The binder covers a mostly helical surface of its target, a DUF3806 domain-containing protein from Alteromonadaceae. Hydrophobic side chains mix there with acidic ones, and strands and loops contribute to the patch. The binder is a nanobody (VHH).

Target sequence: MTPKELEELMSDCAENAVKTAKDEFDVTLDFSKQSIANVDDLLLSFIDKYHDQALENEAVFTLCNIFGAYTGETMRRFVDNSQWIYDQSNPNAPYVLLGVGENTYAFAGICYERLVNNSETSVQEYFTKALANHQ

Starting nanobody: EVQLVESGGGLVQAGGFLRLSCELRGSLFSLFDFAWFRQAPGKEREFVAGMYQRKTYSEFVKGRFTISRDNAKSTVYLQMSSLKPEDTAIYFCARLPLFLPVTDPDSQDYWGRGTQVTVSS

Folding the sequences together gives this model.
Amino acid sequence: MTPKELEELMSDCAENAVKTAKDEFDVTLDFSKQSIANVDDLLLSFIDKYHDQALENEAVFTLCNIFGAYTGETMRRFVDNSQWIYDQSNPNAPYVLLGVGENTYAFAGICYERLVNNSETSVQEYFTKALANHQ
Amino acid sequence: EVQLVESGGGLVQAGGFLRLSCELRGSLFSLFDFAWFRQAPGKEREFVAGMYQRKTYSEFVKGRFTISRDNAKSTVYLQMSSLKPEDTAIYFCARLPLFLPVTDPDSQDYWGRGTQVTVSS
Repeated sequence: MTPKELEELMSDCAENAVKTAKDEFDVTLDFSKQSIANVDDLLLSFIDKYHDQALENEAVFTLCNIFGAYTGETMRRFVDNSQWIYDQSNPNAPYVLLGVGENTYAFAGICYERLVNNSETSVQEYFTKALANHQ
Repeated sequence: EVQLVESGGGLVQAGGFLRLSCELRGSLFSLFDFAWFRQAPGKEREFVAGMYQRKTYSEFVKGRFTISRDNAKSTVYLQMSSLKPEDTAIYFCARLPLFLPVTDPDSQDYWGRGTQVTVSS
């Protein structure tokens, strides 16, 4: 996958998150910093609504990547010198990172932690710390 | 349990029309994109149409077939027009994986059982 193809894919994933939030829960995601708190709530809402039936492994993977892309694309609006990085070091579990300067951020991974571990770590807290590194 | 359920196949005369349907059960339809493939007797499964990012069609069906979706019904469609005997095949719906090629049948994660389309001359 070329860098240009990855950038287009991640933009499309972020827009898919926007459509999915609106279609499933009537939540508007507007790429604001404040909207990242809605990502935390949306992930729990998917668990509450679907955990018995429709959250199979590929649905969980897709949720994490579209909301991770949304969170990363939101960060990109407030920082310079960012790019998506496609990590295939494990070919059975490829993932994407947002590179900003010398740092990389695993937004899809933090979404996964929130979904599966009912974790105290929030997407909003991770985002806030990530953004602070570049302000 | 994730299932793709195709319907709408049948026997039709050349020049005719059919609409194939594919319903996703056991997963979140709105999260995914879908494609149609077909397999004629003695041939490999081949790409027909897909909905990734924009609608994409094989050269053999371009201008004659249209792919579409209805999220409220968890259903993707293949509208087939100007059917030819060479369109005779089993038609399969497939769910597209997030990071893999759309047109490669070996890259798809779920398949329906298929629906037979037979076009008589």

Residues are numbered sequentially along each chain, not by an antibody scheme. All structures and binding outcomes here come from computation, not experiment. Each round makes changes to the parent, the best design so far, and is judged against it.

## Round 1

What does Y52W do in the binder's CDR2?

It is predicted to be neutral, and the parent stays. The tyrosine rests against target L9, while the larger tryptophan keeps no steady contact, which suggests that this contact contributes little.

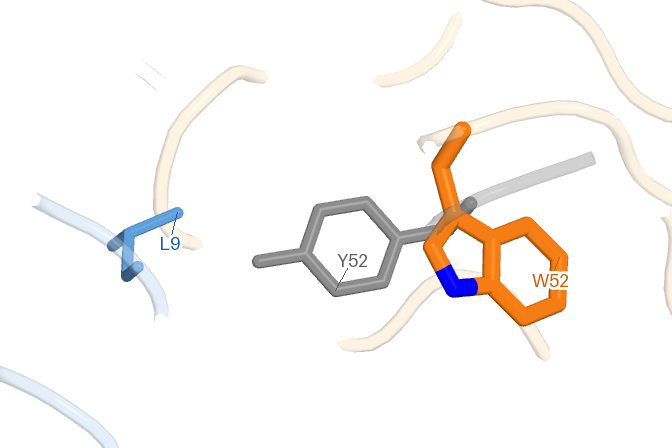
Y52W beside target L9, with the old side chain in gray, the new one in orange and target residues in blue. Here and below, any dashes link polar atoms that lie close in one sampled model; the text goes by what most predictions agree on, which may be fewer bonds.

## Round 2

What if Y52W is combined with a CDR1 change, as F32L/Y52W?

The pair comes out far behind in the prediction and is dropped. In the parent, binder F32 lies against target E58, A59 and T62; the variant cannot be placed reliably on the target. Since Y52W alone was neutral, F32L is the likely cause. Leucine is hydrophobic but lacks the ring's broad, flat face.

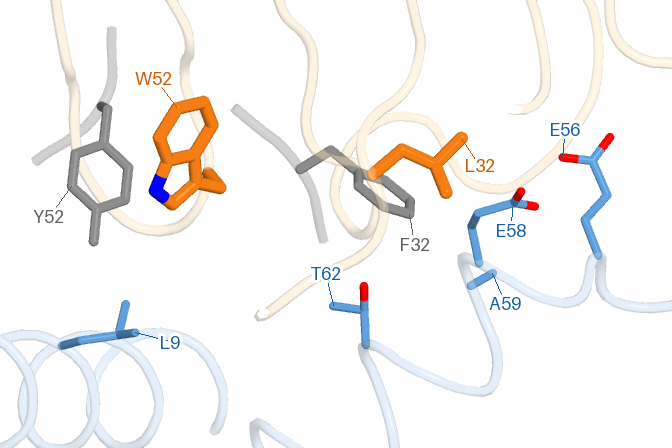
F32L/Y52W with target L9, E56, E58, A59 and T62.

## Round 3

How does isoleucine fare at both positions, in F32I/Y52I?

The calculation strongly disfavors it, so the parent stands. The binder gives up the rings that met target L9 and the E58, A59 and T62 patch, and its placement becomes uncertain. Losing F32 again looks suspect, though Y52I may contribute.

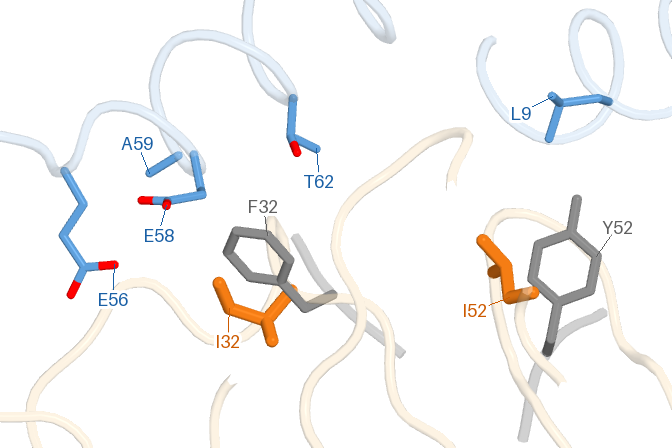
F32I/Y52I with target L9, E56, E58, A59 and T62.

## Round 4

What follows from F99V in CDR3?

A predicted loss, and the change is discarded. Binder F99 spans target L9, F61, N65, Y86 and V96, a largely hydrophobic site between helices and strands. Valine yields no dependable model of the complex, probably because it is too short to fill that space.

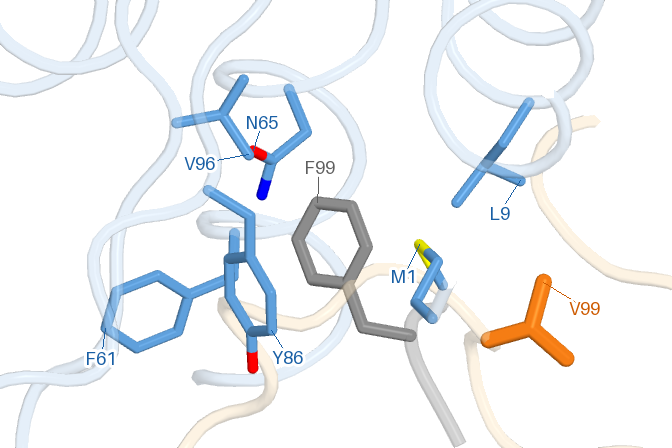
F99V with target M1, L9, F61, N65, Y86 and V96.

## Round 5

How does S30K/R95H, in CDR1 and CDR3, affect the complex?

It is predicted to destabilize it severely and is not kept. In the parent, S30 hydrogen-bonds to target E24, and R95 forms a salt bridge with target E56 while lying against E58. The variant has no clear binding arrangement. Histidine, shorter and mostly uncharged, would replace that salt bridge poorly, but either change could be responsible.

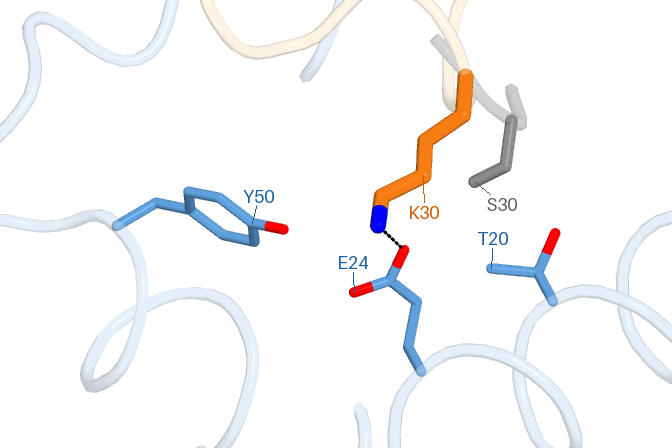
S30K with target T20, E24 and Y50.

## Round 6

What comes of adding charges to CDR1 and CDR3 with L31D/Y110R?

The predicted loss is large, and the parent remains. Binder L31 sits against target T20, A59 and L63, whereas Y110 has no steady contact. The variant cannot be positioned with confidence. Burying aspartate among hydrophobic groups is a plausible cause, although Y110R is not tested alone.

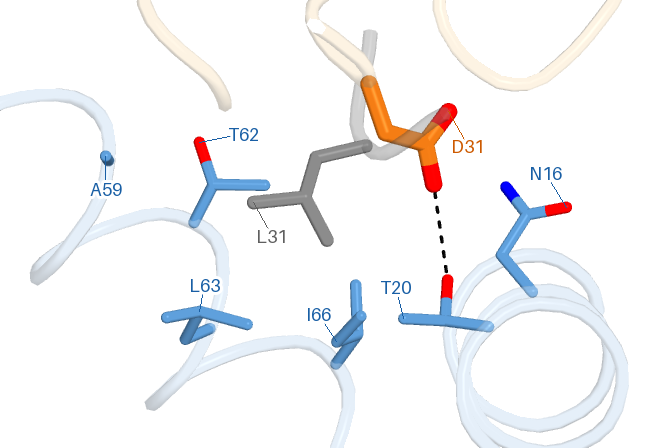
L31D with target N16, T20, A59, T62, L63 and I66.

## Round 7

What happens with F32K alone?

It is predicted to be strongly deleterious and is rejected. Lysine might seem a partner for target E58, yet no reliable complex emerges. This single change supports the inference that the patch at E58, A59 and T62 suits an aromatic ring better than a flexible, charged chain.

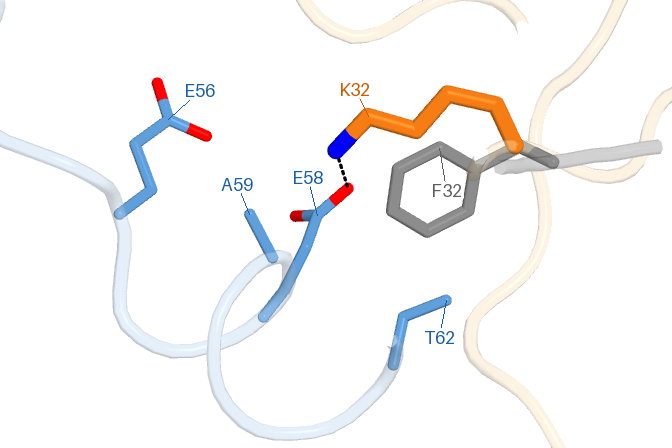
F32K with target E56, E58, A59 and T62.

## Round 8

How does L31I in CDR1 compare with the parent?

It comes out ahead in the prediction and becomes the new parent. Isoleucine keeps target T20, A59 and L63, adds T62 and I66, and makes a backbone hydrogen bond to N16. Elsewhere, binder F99 gains target M1, and binder L28 loses target A54. Branching nearer the backbone apparently fits this hydrophobic site between helices more closely.

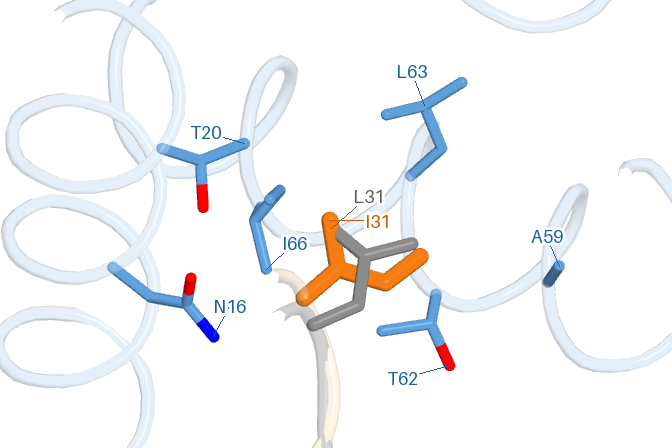
L31I with target N16, T20, A59, T62, L63 and I66.

## Round 9

What is the effect of F32A/F99W?

The design falls far behind in the prediction and is set aside. Alanine removes the ring from target E58, A59 and T62, while tryptophan enlarges the one beside target F61, Y86 and V96. No trustworthy placement results. Earlier rounds suggest F32A could account for this, so tryptophan at 99 remains an open question.

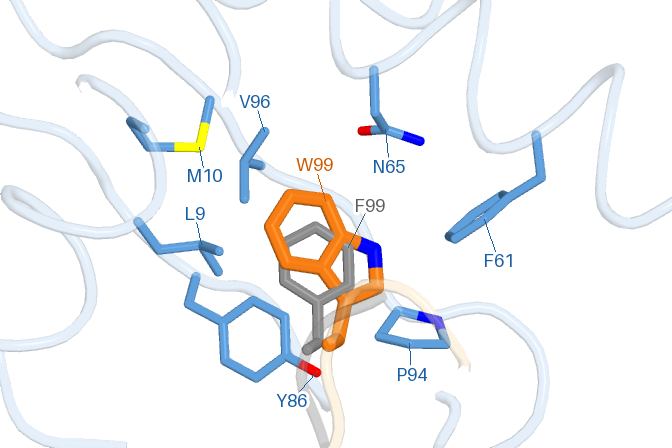
F99W with target L9, M10, F61, N65, Y86, P94 and V96.

## Round 10

How does Y52R/L98I, in CDR2 and CDR3, fare?

The calculation favors it, and both changes carry forward. Binder I98 retains target F61 and N65 and adds C13. Y52 only grazed target L9 and D12, and R52 only grazes L9. Binder Q53 also gains target E15, while F99 loses M1. A closer fit at 98 may help, as may positive charge near an acidic surface, but the effects cannot be separated.

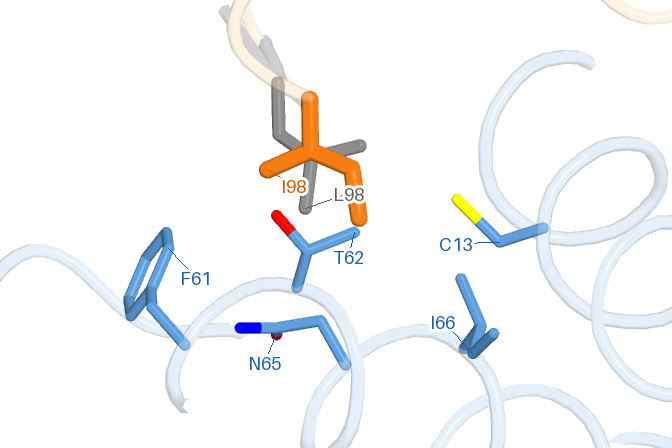
L98I with target C13, F61, T62, N65 and I66.

## Round 11

What does L28I do in CDR1?

It is predicted to stabilize the complex and joins the parent. Both side chains lie against target F46 and Y50, but isoleucine trades L63 for A54 and A59. Size and hydrophobicity are essentially unchanged, so shape is the likely explanation.

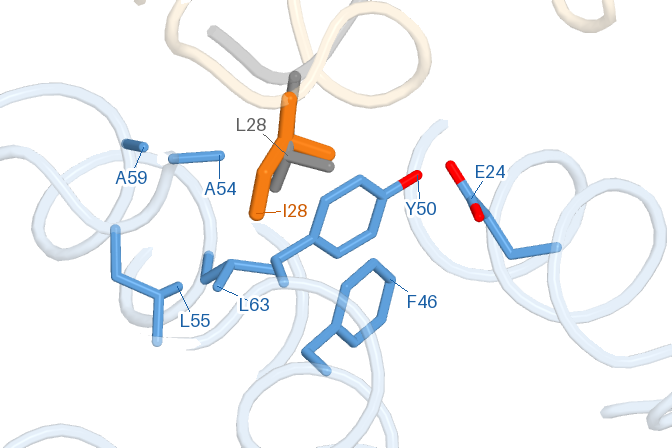
L28I with target E24, F46, Y50, A54, L55, A59 and L63.

## Round 12

What about D104E in CDR3?

The prediction is essentially unchanged, and D104 stays. Neither acid makes a steady contact with the target, and the charge is the same. Binder Q53 picks up target N16, without evident benefit.

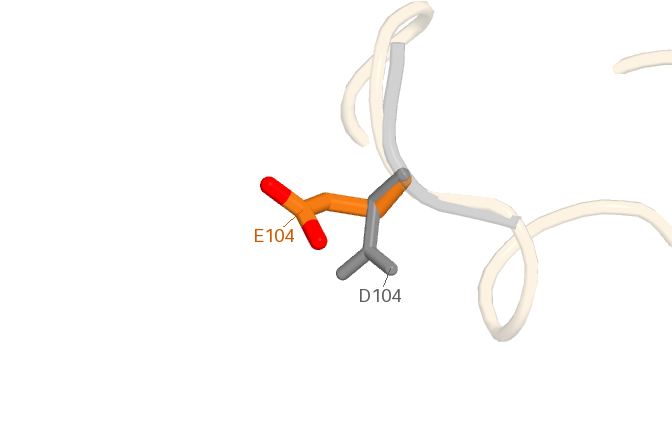
D104E, with no target residue close enough to be drawn.

## Round 13

What results from P97G/Q108K, both in CDR3?

The pair is predicted to be beneficial and is adopted. Neither original residue had a steady target contact. G97 now brushes target E58, K108 stays clear, and binder I28 loses target A59. These contacts do not explain the gain. Glycine could free the loop, or lysine could complement the target's negative charge from a distance.

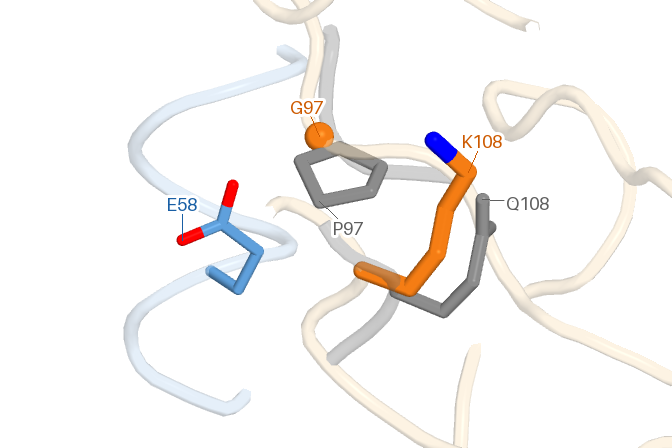
P97G/Q108K with target E58.

## Round 14

How does S30R in CDR1 turn out?

It comes out level in the prediction, so serine is retained. Arginine gives up the hydrogen bond to target E24, lies along K19, T20, D23 and E24, and forms a salt bridge with D23. More contact brings no predicted advantage, perhaps because ordering a long side chain has a cost. Tolerance of a positive residue here also points to R95H as the likelier problem in round 5.

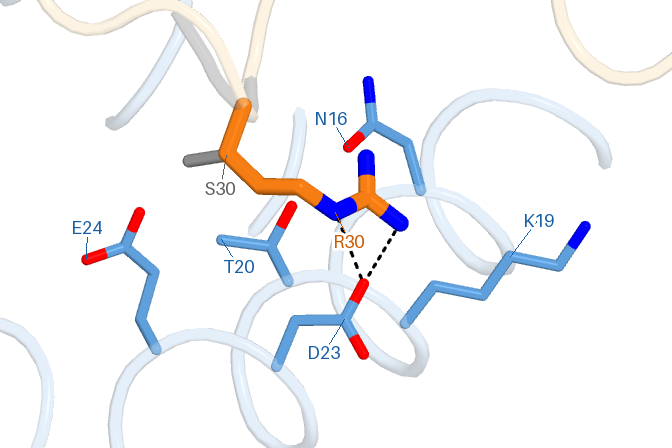
S30R with target N16, K19, T20, D23 and E24.

## Round 15

What happens when a CDR2 change accompanies a return to leucine at 98, in Q53L/I98L?

The combination is predicted to be deleterious, and neither change is kept. Binder Q53 touches target D12, E15 and N16 and hydrogen-bonds to K19. Leucine there keeps only D12 and E15, and its side chain cannot hydrogen-bond. At 98, leucine holds target C13, F61 and N65 but loses T62. Either loss could matter.

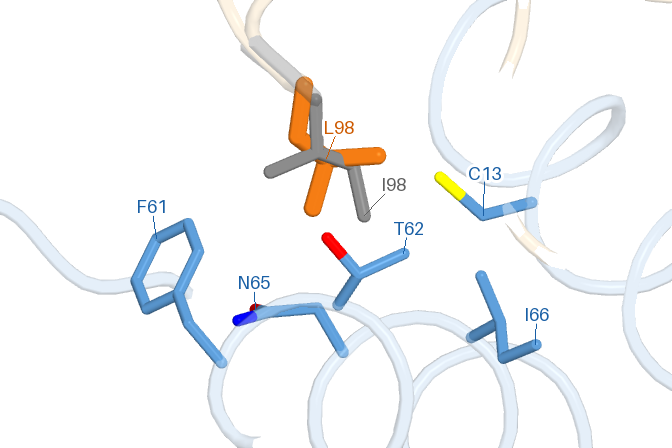
I98L with target C13, F61, T62, N65 and I66.

## Round 16

What does D109N do in CDR3?

It brings a predicted gain and enters the parent. Binder D109 sits near target E58, one negative charge beside another. Asparagine is similar in size but neutral and makes no steady contact, while binder R95 regains its contact with E58. Relief of repulsion is the likely reason.

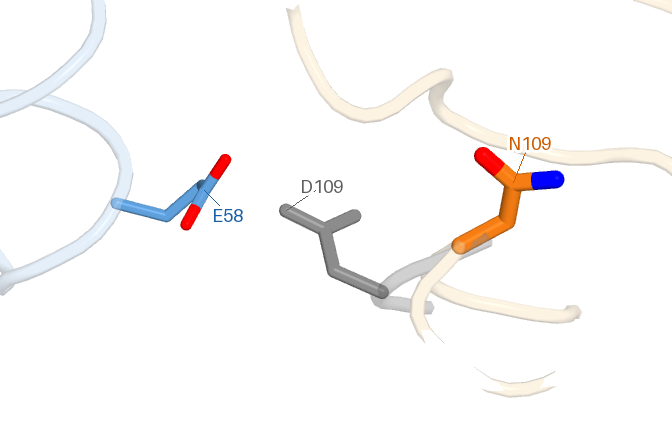
D109N with target E58.

## Round 17

How does replacing the CDR1 serines with S27M/S30G play out?

The calculation disfavors it, and the parent is kept. Methionine stretches along target Q53, A54, L55 and E56 but forfeits the hydrogen bond to E56. Glycine loses the one to target E24 and only skims N16 and T20.

Elsewhere, binder I31 and R52 gain contact with target T20 and L9, respectively, while I28 loses target A54. Hydrogen bonds from binder Q53 to target K19 and from framework N71 to target D23 also disappear. The lost polar contacts seem to outweigh the added packing, though neither change can be singled out.

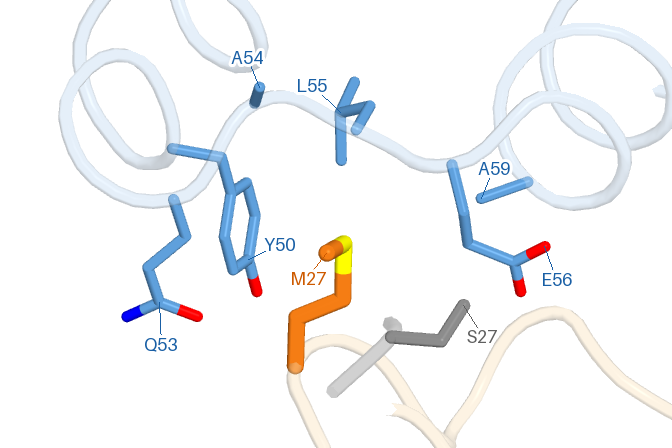
S27M with target Y50, Q53, A54, L55, E56 and A59.

## The resulting design

The best design is the round 16 parent, carrying L28I/L31I/Y52R/P97G/L98I/Q108K/D109N. It comes out far ahead of the start in the prediction, with a confidently modelled interface.

Final nanobody: EVQLVESGGGLVQAGGFLRLSCELRGSIFSIFDFAWFRQAPGKEREFVAGMRQRKTYSEFVKGRFTISRDNAKSTVYLQMSSLKPEDTAIYFCARLGIFLPVTDPDSKNYWGRGTQVTVSS

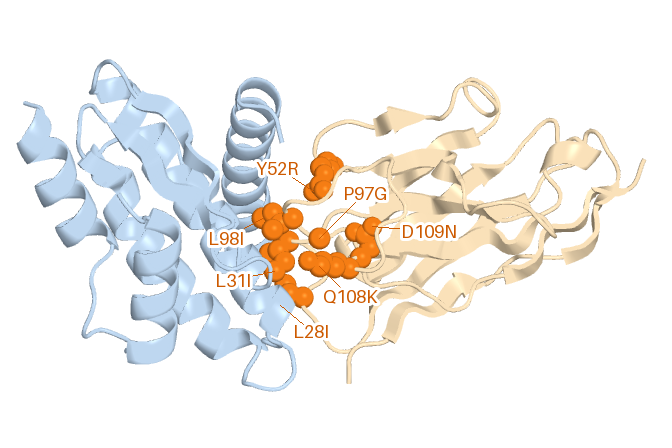
The whole final complex, with the target in pale blue, the binder in pale orange and side chains that differ from the start as orange spheres.

## What this target wants

The predictions favor a hydrophobic center with well-matched shapes. Binder F32 covers target E58, A59 and T62, and F99 fills the site around target L9, F61, Y86 and V96. Isoleucine is preferred to leucine at binder 28, against target F46 and Y50, and at 31, against target A59, T62, L63 and I66. It also appears to suit 98, beside target C13 and F61, though that change is never isolated.

Around this center, the models favor polar partners for the target's charges. Binder S27 and R95 engage target E56, S30 meets E24, Q53 meets K19, and N71 meets D23. Binder R54 forms a salt bridge with target D12 in the final model, although R54 and N71 are never varied. A neutral residue is favored at binder 109, near target E58.

The predictions argue against replacing F32, shrinking F99 or keeping an acid beside target E58. Less certainly, because the changes came in pairs, they discourage putting a charge at binder 31 or giving up the salt bridge and hydrogen bonds at the rim.